Mutating a minibinder against a DUF3224 domain-containing protein

The target is a DUF3224 domain-containing protein from Sistotremastrum: MSPQFKEERQGISLKQSGRDSAATRQSLALGGELKVEADGQTLRWTLDHLHGQGPANGHVGKGVFHSYVGSEDAAGFIAGTYTLKIHGQHADLRLVDADGLVGVFSGEGKQQGLDGDYEGSYKRA

The starting minibinder, 84 residues long, is: QNINFGMSEESAKKAEEEIEKAVKAGEKEVTIIITQKNGTVYKTPIPKGTTLEFIYNVLEKLSWEDRSKAFEVLFEAMLLLRQQ

Predicted complex (target, then binder):
Amino acid sequence: MSPQFKEERQGISLKQSGRDSAATRQSLALGGELKVEADGQTLRWTLDHLHGQGPANGHVGKGVFHSYVGSEDAAGFIAGTYTLKIHGQHADLRLVDADGLVGVFSGEGKQQGLDGDYEGSYKRA
Amino acid sequence: QNINFGMSEESAKKAEEEIEKAVKAGEKEVTIIITQKNGTVYKTPIPKGTTLEFIYNVLEKLSWEDRSKAFEVLFEAMLLLRQQ
């Protein structure tokens, strides 16, 4: 029995033995500190061991955001695509892979110059 | 059951406690009534089996300043119903 999730397998959430991990993986709430920087060409972010990048769409800025929910085990998050929406003091990050939506971060913090919608790819470091 | 949630820390904690009680009493759905900081009210049912996609779609309908706290409460409801 996994003490961190009251479940017997890594991942969060509820995992069942005997199935491939992609078919049984559930979406996760992501916590922690999301750091974002954009240089006009490339936007980059980090969240725990995950790193993402994509077009900055002309934006230049930086920000740091924290989620109210705690981190769940993200062992199944290897790589995929993301959408990131930043408005004022708030950031919403969605992580998607071949199985669909696998992670959501919704948090608040401080930023300058980053208001907008972004997309790109992420991978585990 | 209808559970009221405002954006204060106290209201969010009370709402989470009410959700937990309702789910442990056997409810298969809770309805969360969200009072945003600007006073606007948004009502959403959270049935057993609700997904993160559904929750994110709800967040998109809220003012930006209310999304992160609402996510905490709605995600808790989703998790409690899954564990039932």

Every structure and effect described here is computed, and none has been confirmed by experiment.

The first step combines E60D, W64S, S68L and R82H. On the binder's second helix, Glu60 forms a salt bridge with target Lys85. On its third, Trp64 lies against target Lys85, His87, His90 and Asp92, Ser68 meets target Tyr68, and Arg82 grazes target Gln26 and Ser27. These mutations are expected to lower affinity sharply, so the starting design remains the parent sequence. No reliable bound arrangement emerges. Losing the broad indole ring is a plausible cause, though the four effects cannot be separated.

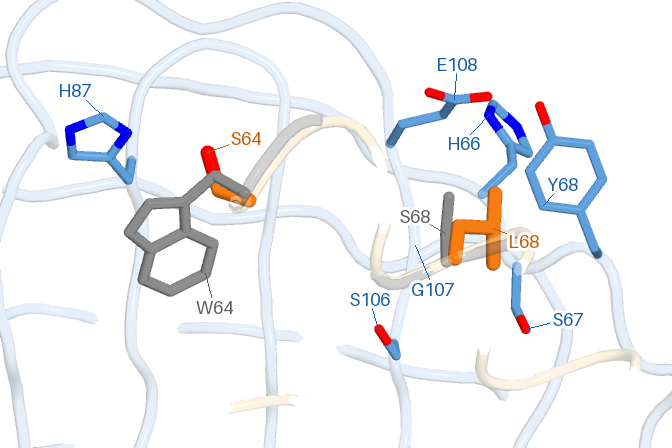
S68L and W64S are overlaid on the parent pose near target His66, Ser67, Tyr68, His87, Ser106, Gly107 and Glu108, with old side chains gray, new ones orange and target residues blue. The close-ups each come from a single predicted structure, whose polar contacts are dashed; a bond that most other predictions lack is treated as absent in the text.

Next come E53P and R82L. Binder Glu53, in the second helix, pairs with target Arg94 and rests on target Leu101, while binder Arg82 is peripheral. In this binder, the pair greatly reduces predicted binding and is dropped. The variant cannot be placed with confidence. Proline removes the charge and a backbone amide hydrogen, so it may cost both the salt bridge and some helical stability.

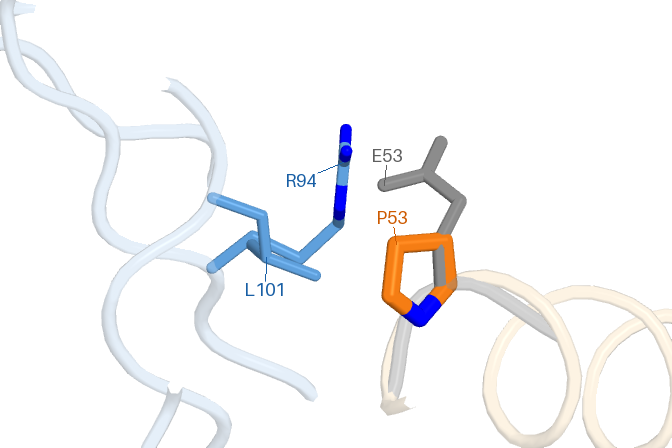
E53P is overlaid on the parent pose beside target Arg94 and Leu101.

L52Q and E72L alter one position on each of these helices. Binder Leu52 sits against target Ser27, Leu28 and Val104, and binder Glu72 against target Tyr68 and Val69. With both in place, the binder is predicted to hold the target far more loosely, and the parent sequence stands. There is no dependable pose to inspect, but I suspect that a polar amide is poorly suited to the largely nonpolar spot the leucine occupies.

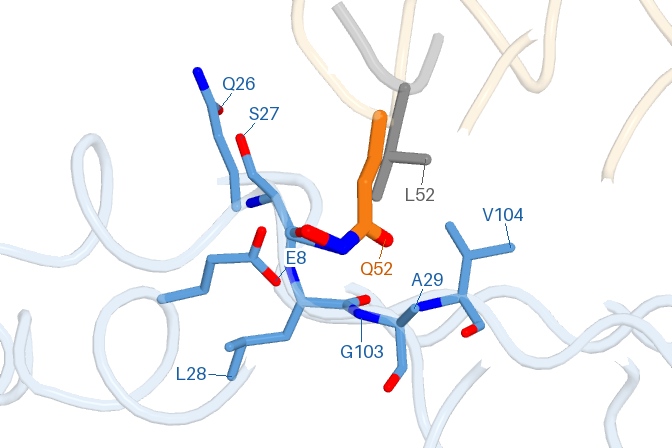
L52Q is shown with target Glu8, Gln26, Ser27, Leu28, Ala29, Gly103 and Val104.

The following step pairs W64S with S68K. Besides its packing, binder Trp64 makes a backbone hydrogen bond to target His90, and binder Ser68 touches target Tyr68. The combination is expected to weaken binding severely and is not kept. Its contacts are unresolved. Serine cannot cover the surface that tryptophan does, which may suffice as an explanation, although the long, charged lysine could contribute.

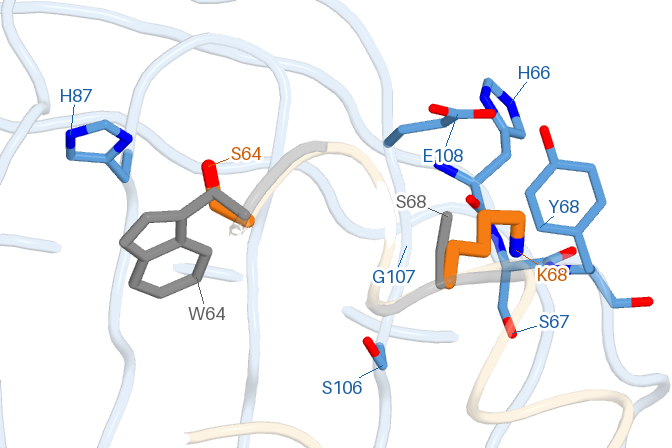
W64S and S68K are superimposed on the parent pose with target His66, Ser67, Tyr68, His87, Ser106, Gly107 and Glu108.

L52Y and E53P change neighbours in the second helix, the leucine that contacts target Leu28 and Val104 and the glutamate that bridges to target Arg94. Given these mutations, computed binding drops steeply, leaving the parent sequence in place. No convincing complex forms. Both variants carrying Pro53 fare badly, which casts suspicion on the proline, but the bulkier tyrosine may also fit poorly.

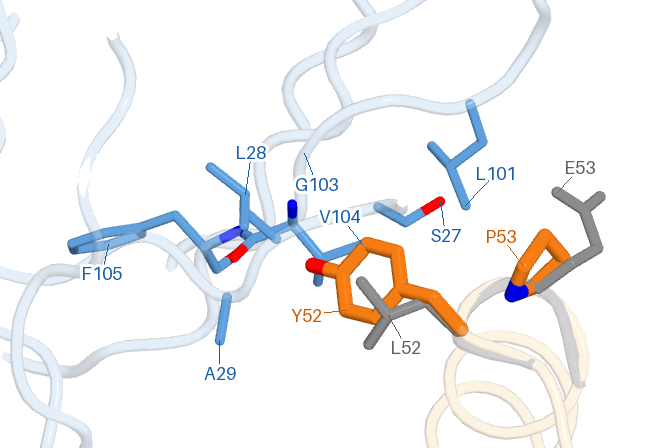
L52Y and E53P are overlaid on the parent pose among target Ser27, Leu28, Ala29, Leu101, Gly103, Val104 and Phe105.

W64P, S68P, F71Q and E72M all fall in the third helix. Binder Trp64 covers the patch around target His87 and His90, binder Ser68 and Glu72 both meet target Tyr68, and binder Phe71 contacts target Ala29, Val69, Val104 and Ser106. When evaluated, this set hurts predicted binding badly and is discarded. The pose is uncertain. Removing two aromatic side chains at once probably strips much of the packing surface from this helix, though no single mutation can be blamed.

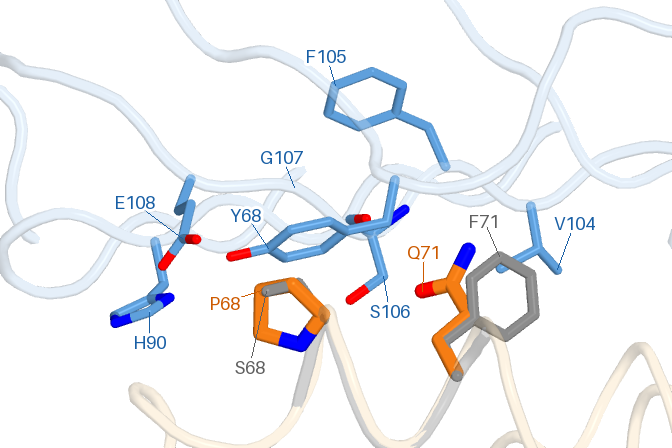
F71Q and S68P are laid onto the parent pose near target Tyr68, His90, Val104, Phe105, Ser106, Gly107 and Glu108.

Another step brings Y56F, F71L, F75M and L79F. Binder Tyr56, in the second helix, lies across target Asp92, Arg94 and Val104. In the third, Phe71 and Phe75 share target Ala29 and Val69, and Leu79 has no lasting contact. These mutations in the binder are expected to lower affinity greatly, and none is carried forward. With no trustworthy pose, I can only infer that staying hydrophobic is not enough, and that side-chain shape or the tyrosine hydroxyl matters.

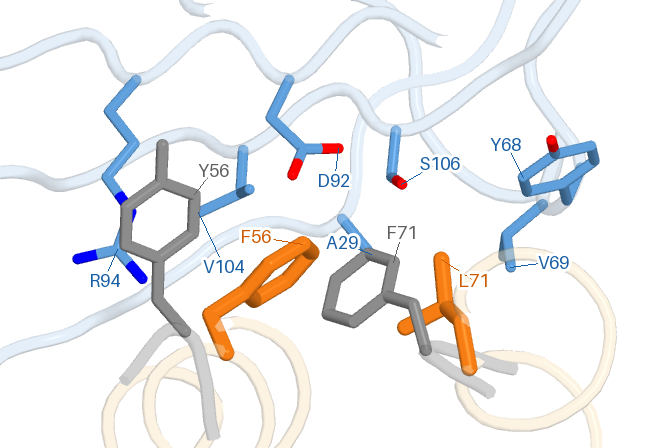
Y56F and F71L are shown with target Ala29, Tyr68, Val69, Asp92, Arg94, Val104 and Ser106.

Y56H, E60R, E65T and F71I follow. Binder Tyr56 and Phe71 both reach target Val104, binder Glu60 pairs with target Lys85, and binder Glu65, in the third helix, only brushes target His90. Together the mutations strongly reduce modelled binding, so the parent sequence is retained. The binder finds no clear placement. Arginine at position 60 would face a like charge, and the two smaller replacements for the aromatic residues could leave gaps.

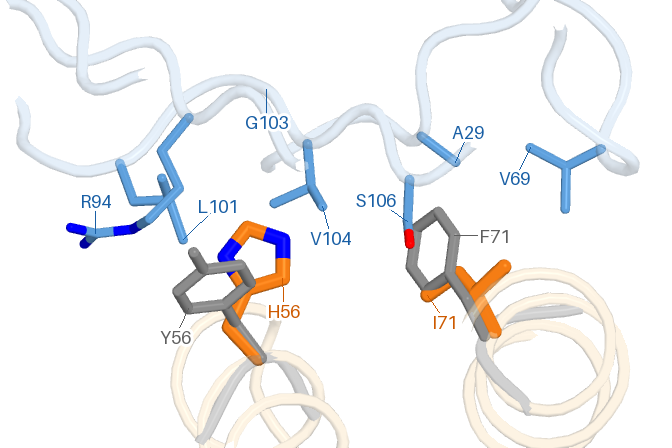
Y56H and F71I are overlaid on the parent pose with target Ala29, Val69, Arg94, Leu101, Gly103, Val104 and Ser106.

L59W and E65N involve two glancing contacts, those of second-helix Leu59 with target Ser106 and of binder Glu65 with target His90. Once they are introduced, the binder is predicted to bind much more loosely, and the variant is set aside. It has no reliable pose, and the original contacts do not explain so large a loss. One possibility is that the leucine supports the binder's own fold in a way tryptophan cannot.

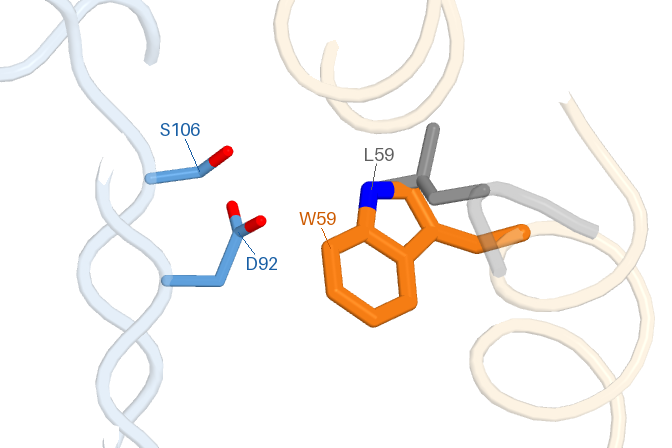
L59W is shown beside target Asp92 and Ser106.

W64S is then combined with K69E. Binder Trp64 spans target Lys85, His87, His90 and Asp92, and Lys69, on the same helix, leans on target Tyr68. This pair is expected to weaken binding greatly and is not adopted. Again the complex is ill defined. Three different variants containing Ser64 now share this outcome, which points toward the tryptophan, although the charge reversal at position 69 may carry its own cost.

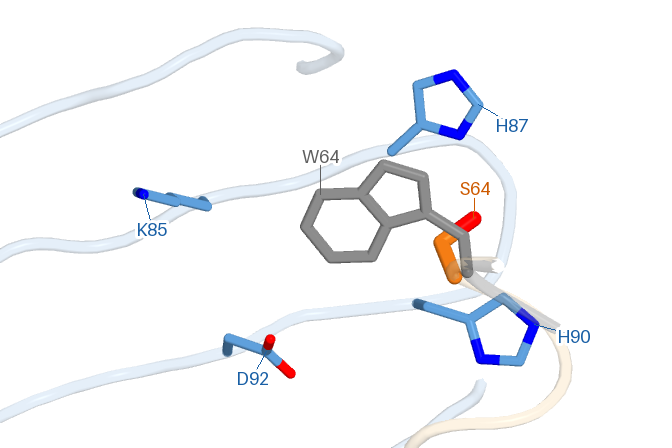
W64S is superimposed on the parent pose against target Lys85, His87, His90 and Asp92.

The next step makes W64P and S68P, replacing the indole beside target His87 and His90 and the serine beside target Tyr68. Predicted binding, given these two mutations, falls a long way, and the parent sequence is unchanged. No new contacts can be assigned. The result fits the other replacements of Trp64, so it says little about proline at position 68 itself.

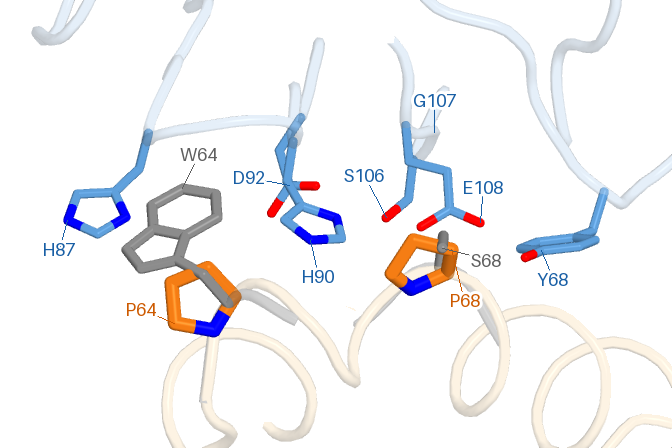
S68P and W64P are overlaid on the parent pose near target Tyr68, His87, His90, Asp92, Ser106, Gly107 and Glu108.

Y56V and E60N lie a turn apart on the second helix, where the tyrosine covers target Asp92, Arg94 and Val104 and the glutamate engages target Lys85. On evaluation, they hurt computed binding severely and are left behind. The bound geometry is uncertain, but valine probably lacks the ring's reach across the target's strands, and neutral asparagine cannot maintain a salt bridge.

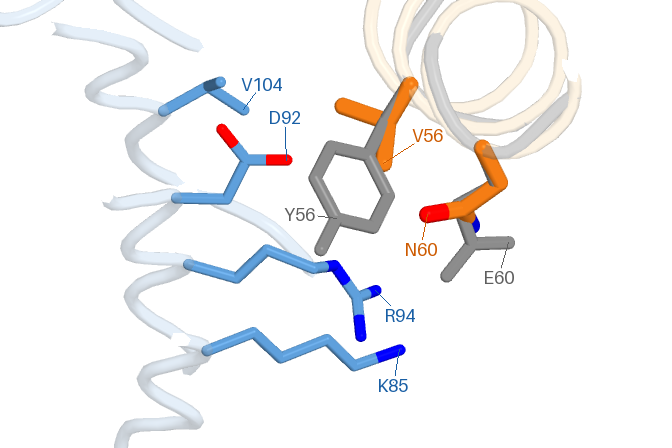
Y56V and E60N are laid onto the parent pose with target Lys85, Asp92, Arg94 and Val104.

Y56I and L59D replace that same tyrosine and the leucine that skims target Ser106. They are expected to lower the binder's affinity by a wide margin, so neither is kept. No settled pose results. A branched isoleucine is probably a poor substitute for a flat ring, and aspartate may put a charge where the helix needs nonpolar packing.

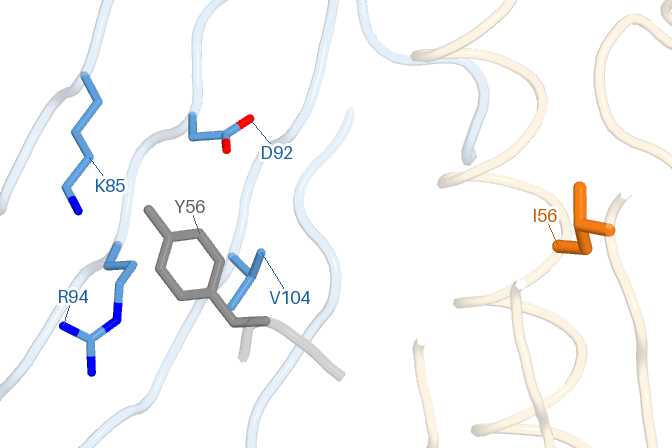
Y56I is overlaid on the parent pose beside target Lys85, Asp92, Arg94 and Val104.

L59I and E65D preserve the chemistry of two residues that lightly touch target Ser106 and His90, respectively. In this binder they reduce predicted binding, clearly though less drastically than the preceding mutations, and the parent sequence stays. The pose is again unreliable, and the contacts offer little explanation. Both replacements favor helix less than the originals do, which might contribute.

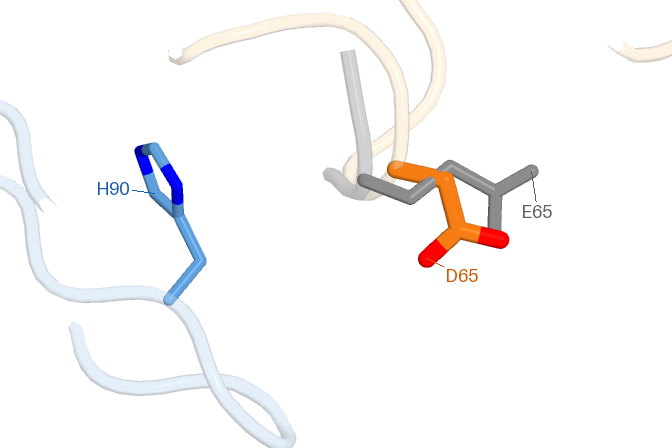
E65D is shown next to target His90.

S68P, L79I, R82K and Q83N run along the third helix. Binder Ser68 contacts target Tyr68, binder Arg82 grazes target Gln26 and Ser27, and binder Leu79 and Gln83 have no steady partners. Once these mutations are made, the binder is predicted to bind far more tightly, and this variant becomes the parent sequence.

The binder shifts on the target. Its Pro68 rests on target Ser106 and Gly107, Ile79 meets target Thr24 and Ser27, Lys82 forms a salt bridge with target Glu72, and Asn83 just reaches target Ala23. Unchanged residues find new partners too. Binder Leu52 leaves target Leu28 for Val102 and gains a backbone hydrogen bond to target Glu72, binder Tyr56 hydrogen-bonds to target Asp92, and binder Phe71 loses target Ala29 and Val69. The compact proline ring plausibly suits the strand surface left open by a glycine, and its place early in the helix may limit the backbone penalty. The gain belongs to all four mutations, however, and may owe as much to the new salt bridge and the repositioning.

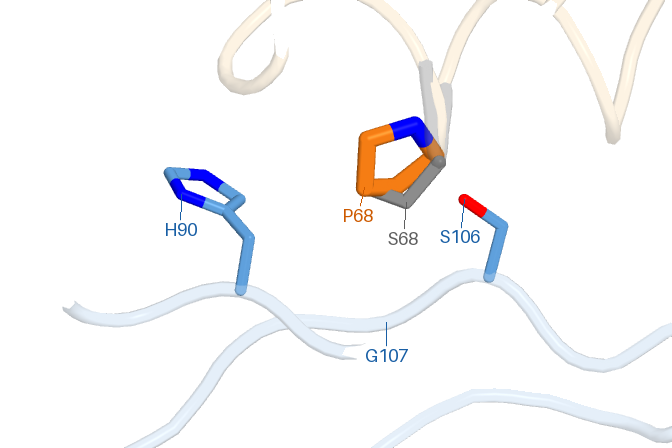
S68P is shown with target His90, Ser106 and Gly107, with the previous binder laid onto the new pose.

E72R and F75H are made on this new parent sequence, in which binder Glu72 hydrogen-bonds to the backbone of target Met1 and binder Phe75 lies against target Ser27, Leu28, Gly70 and Ser71. The pair is expected to improve binding, and both mutations are carried forward.

The pose shifts again. Binder Arg72 lies along target Tyr68, while binder His75 contacts target Tyr68 and Gly70 and hydrogen-bonds to both that tyrosine and the backbone of target Ser71. Binder Leu52 also picks up target Ser71, and binder Lys82 moves its salt bridge to target Asp73 while resting against target Glu72. Histidine probably suits this loop because it keeps a flat ring and adds polar nitrogens, though its contribution cannot be separated from the arginine's.

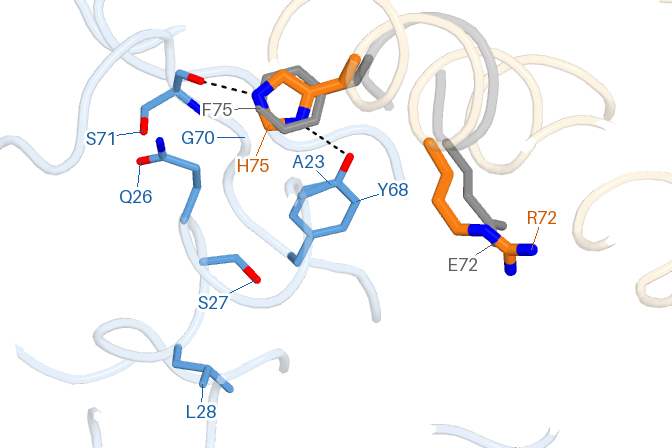
F75H and E72R are shown with target Ala23, Gln26, Ser27, Leu28, Tyr68, Gly70 and Ser71.

The best design overall carries S68P, E72R, F75H, L79I, R82K and Q83N. It has a confidently modelled interface and is predicted to bind far better than the starting design. Its sequence is: QNINFGMSEESAKKAEEEIEKAVKAGEKEVTIIITQKNGTVYKTPIPKGTTLEFIYNVLEKLSWEDRPKAFRVLHEAMILLKNQ

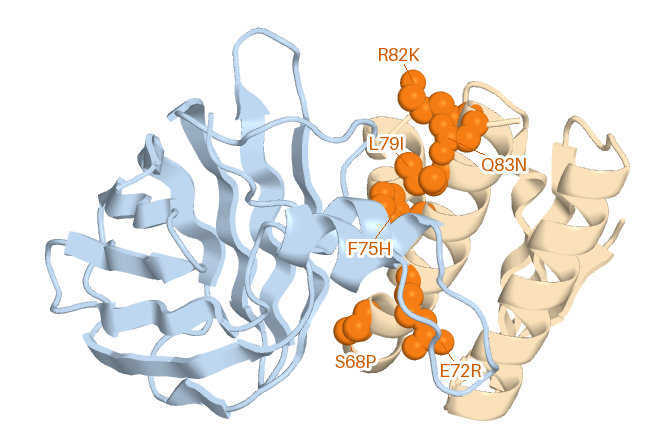
The whole final complex is shown with the target pale blue, the binder pale orange and the side chains that differ from the start as orange spheres.

The predictions favor a binder that covers the target's strands with aromatic rings flanked by complementary charges. That means tryptophan at binder position 64 over target Lys85, His87, His90 and Asp92, tyrosine at 56 across target Asp92, Arg94 and Val104, and phenylalanine at 71 against target Tyr68, Gly70 and Val104. Binder Glu60 and Arg67 supply salt bridges to target Lys85 and Asp92, respectively, and a compact proline at 68 fits over target Ser106 and Gly107.

Toward the target's loops, the favored design has leucine at 52 against target Gly70 to Glu72 and Leu101 to Gly103, with binder Glu53 beside target Leu101. It places a long arginine at 72 and a hydrogen-bonding histidine at 75 on target Tyr68, nonpolar Met78 and Ile79 against target Glu72, and a positive lysine at 82 by target Asp73. The predictions disfavor variants that shrink the aromatic residues at binder positions 56, 64 and 71, put proline at 53 or 64, or replace Leu52, Leu59, Glu60 or Glu65. Because every step changes several residues, these preferences are firmer for the combinations than for any single position.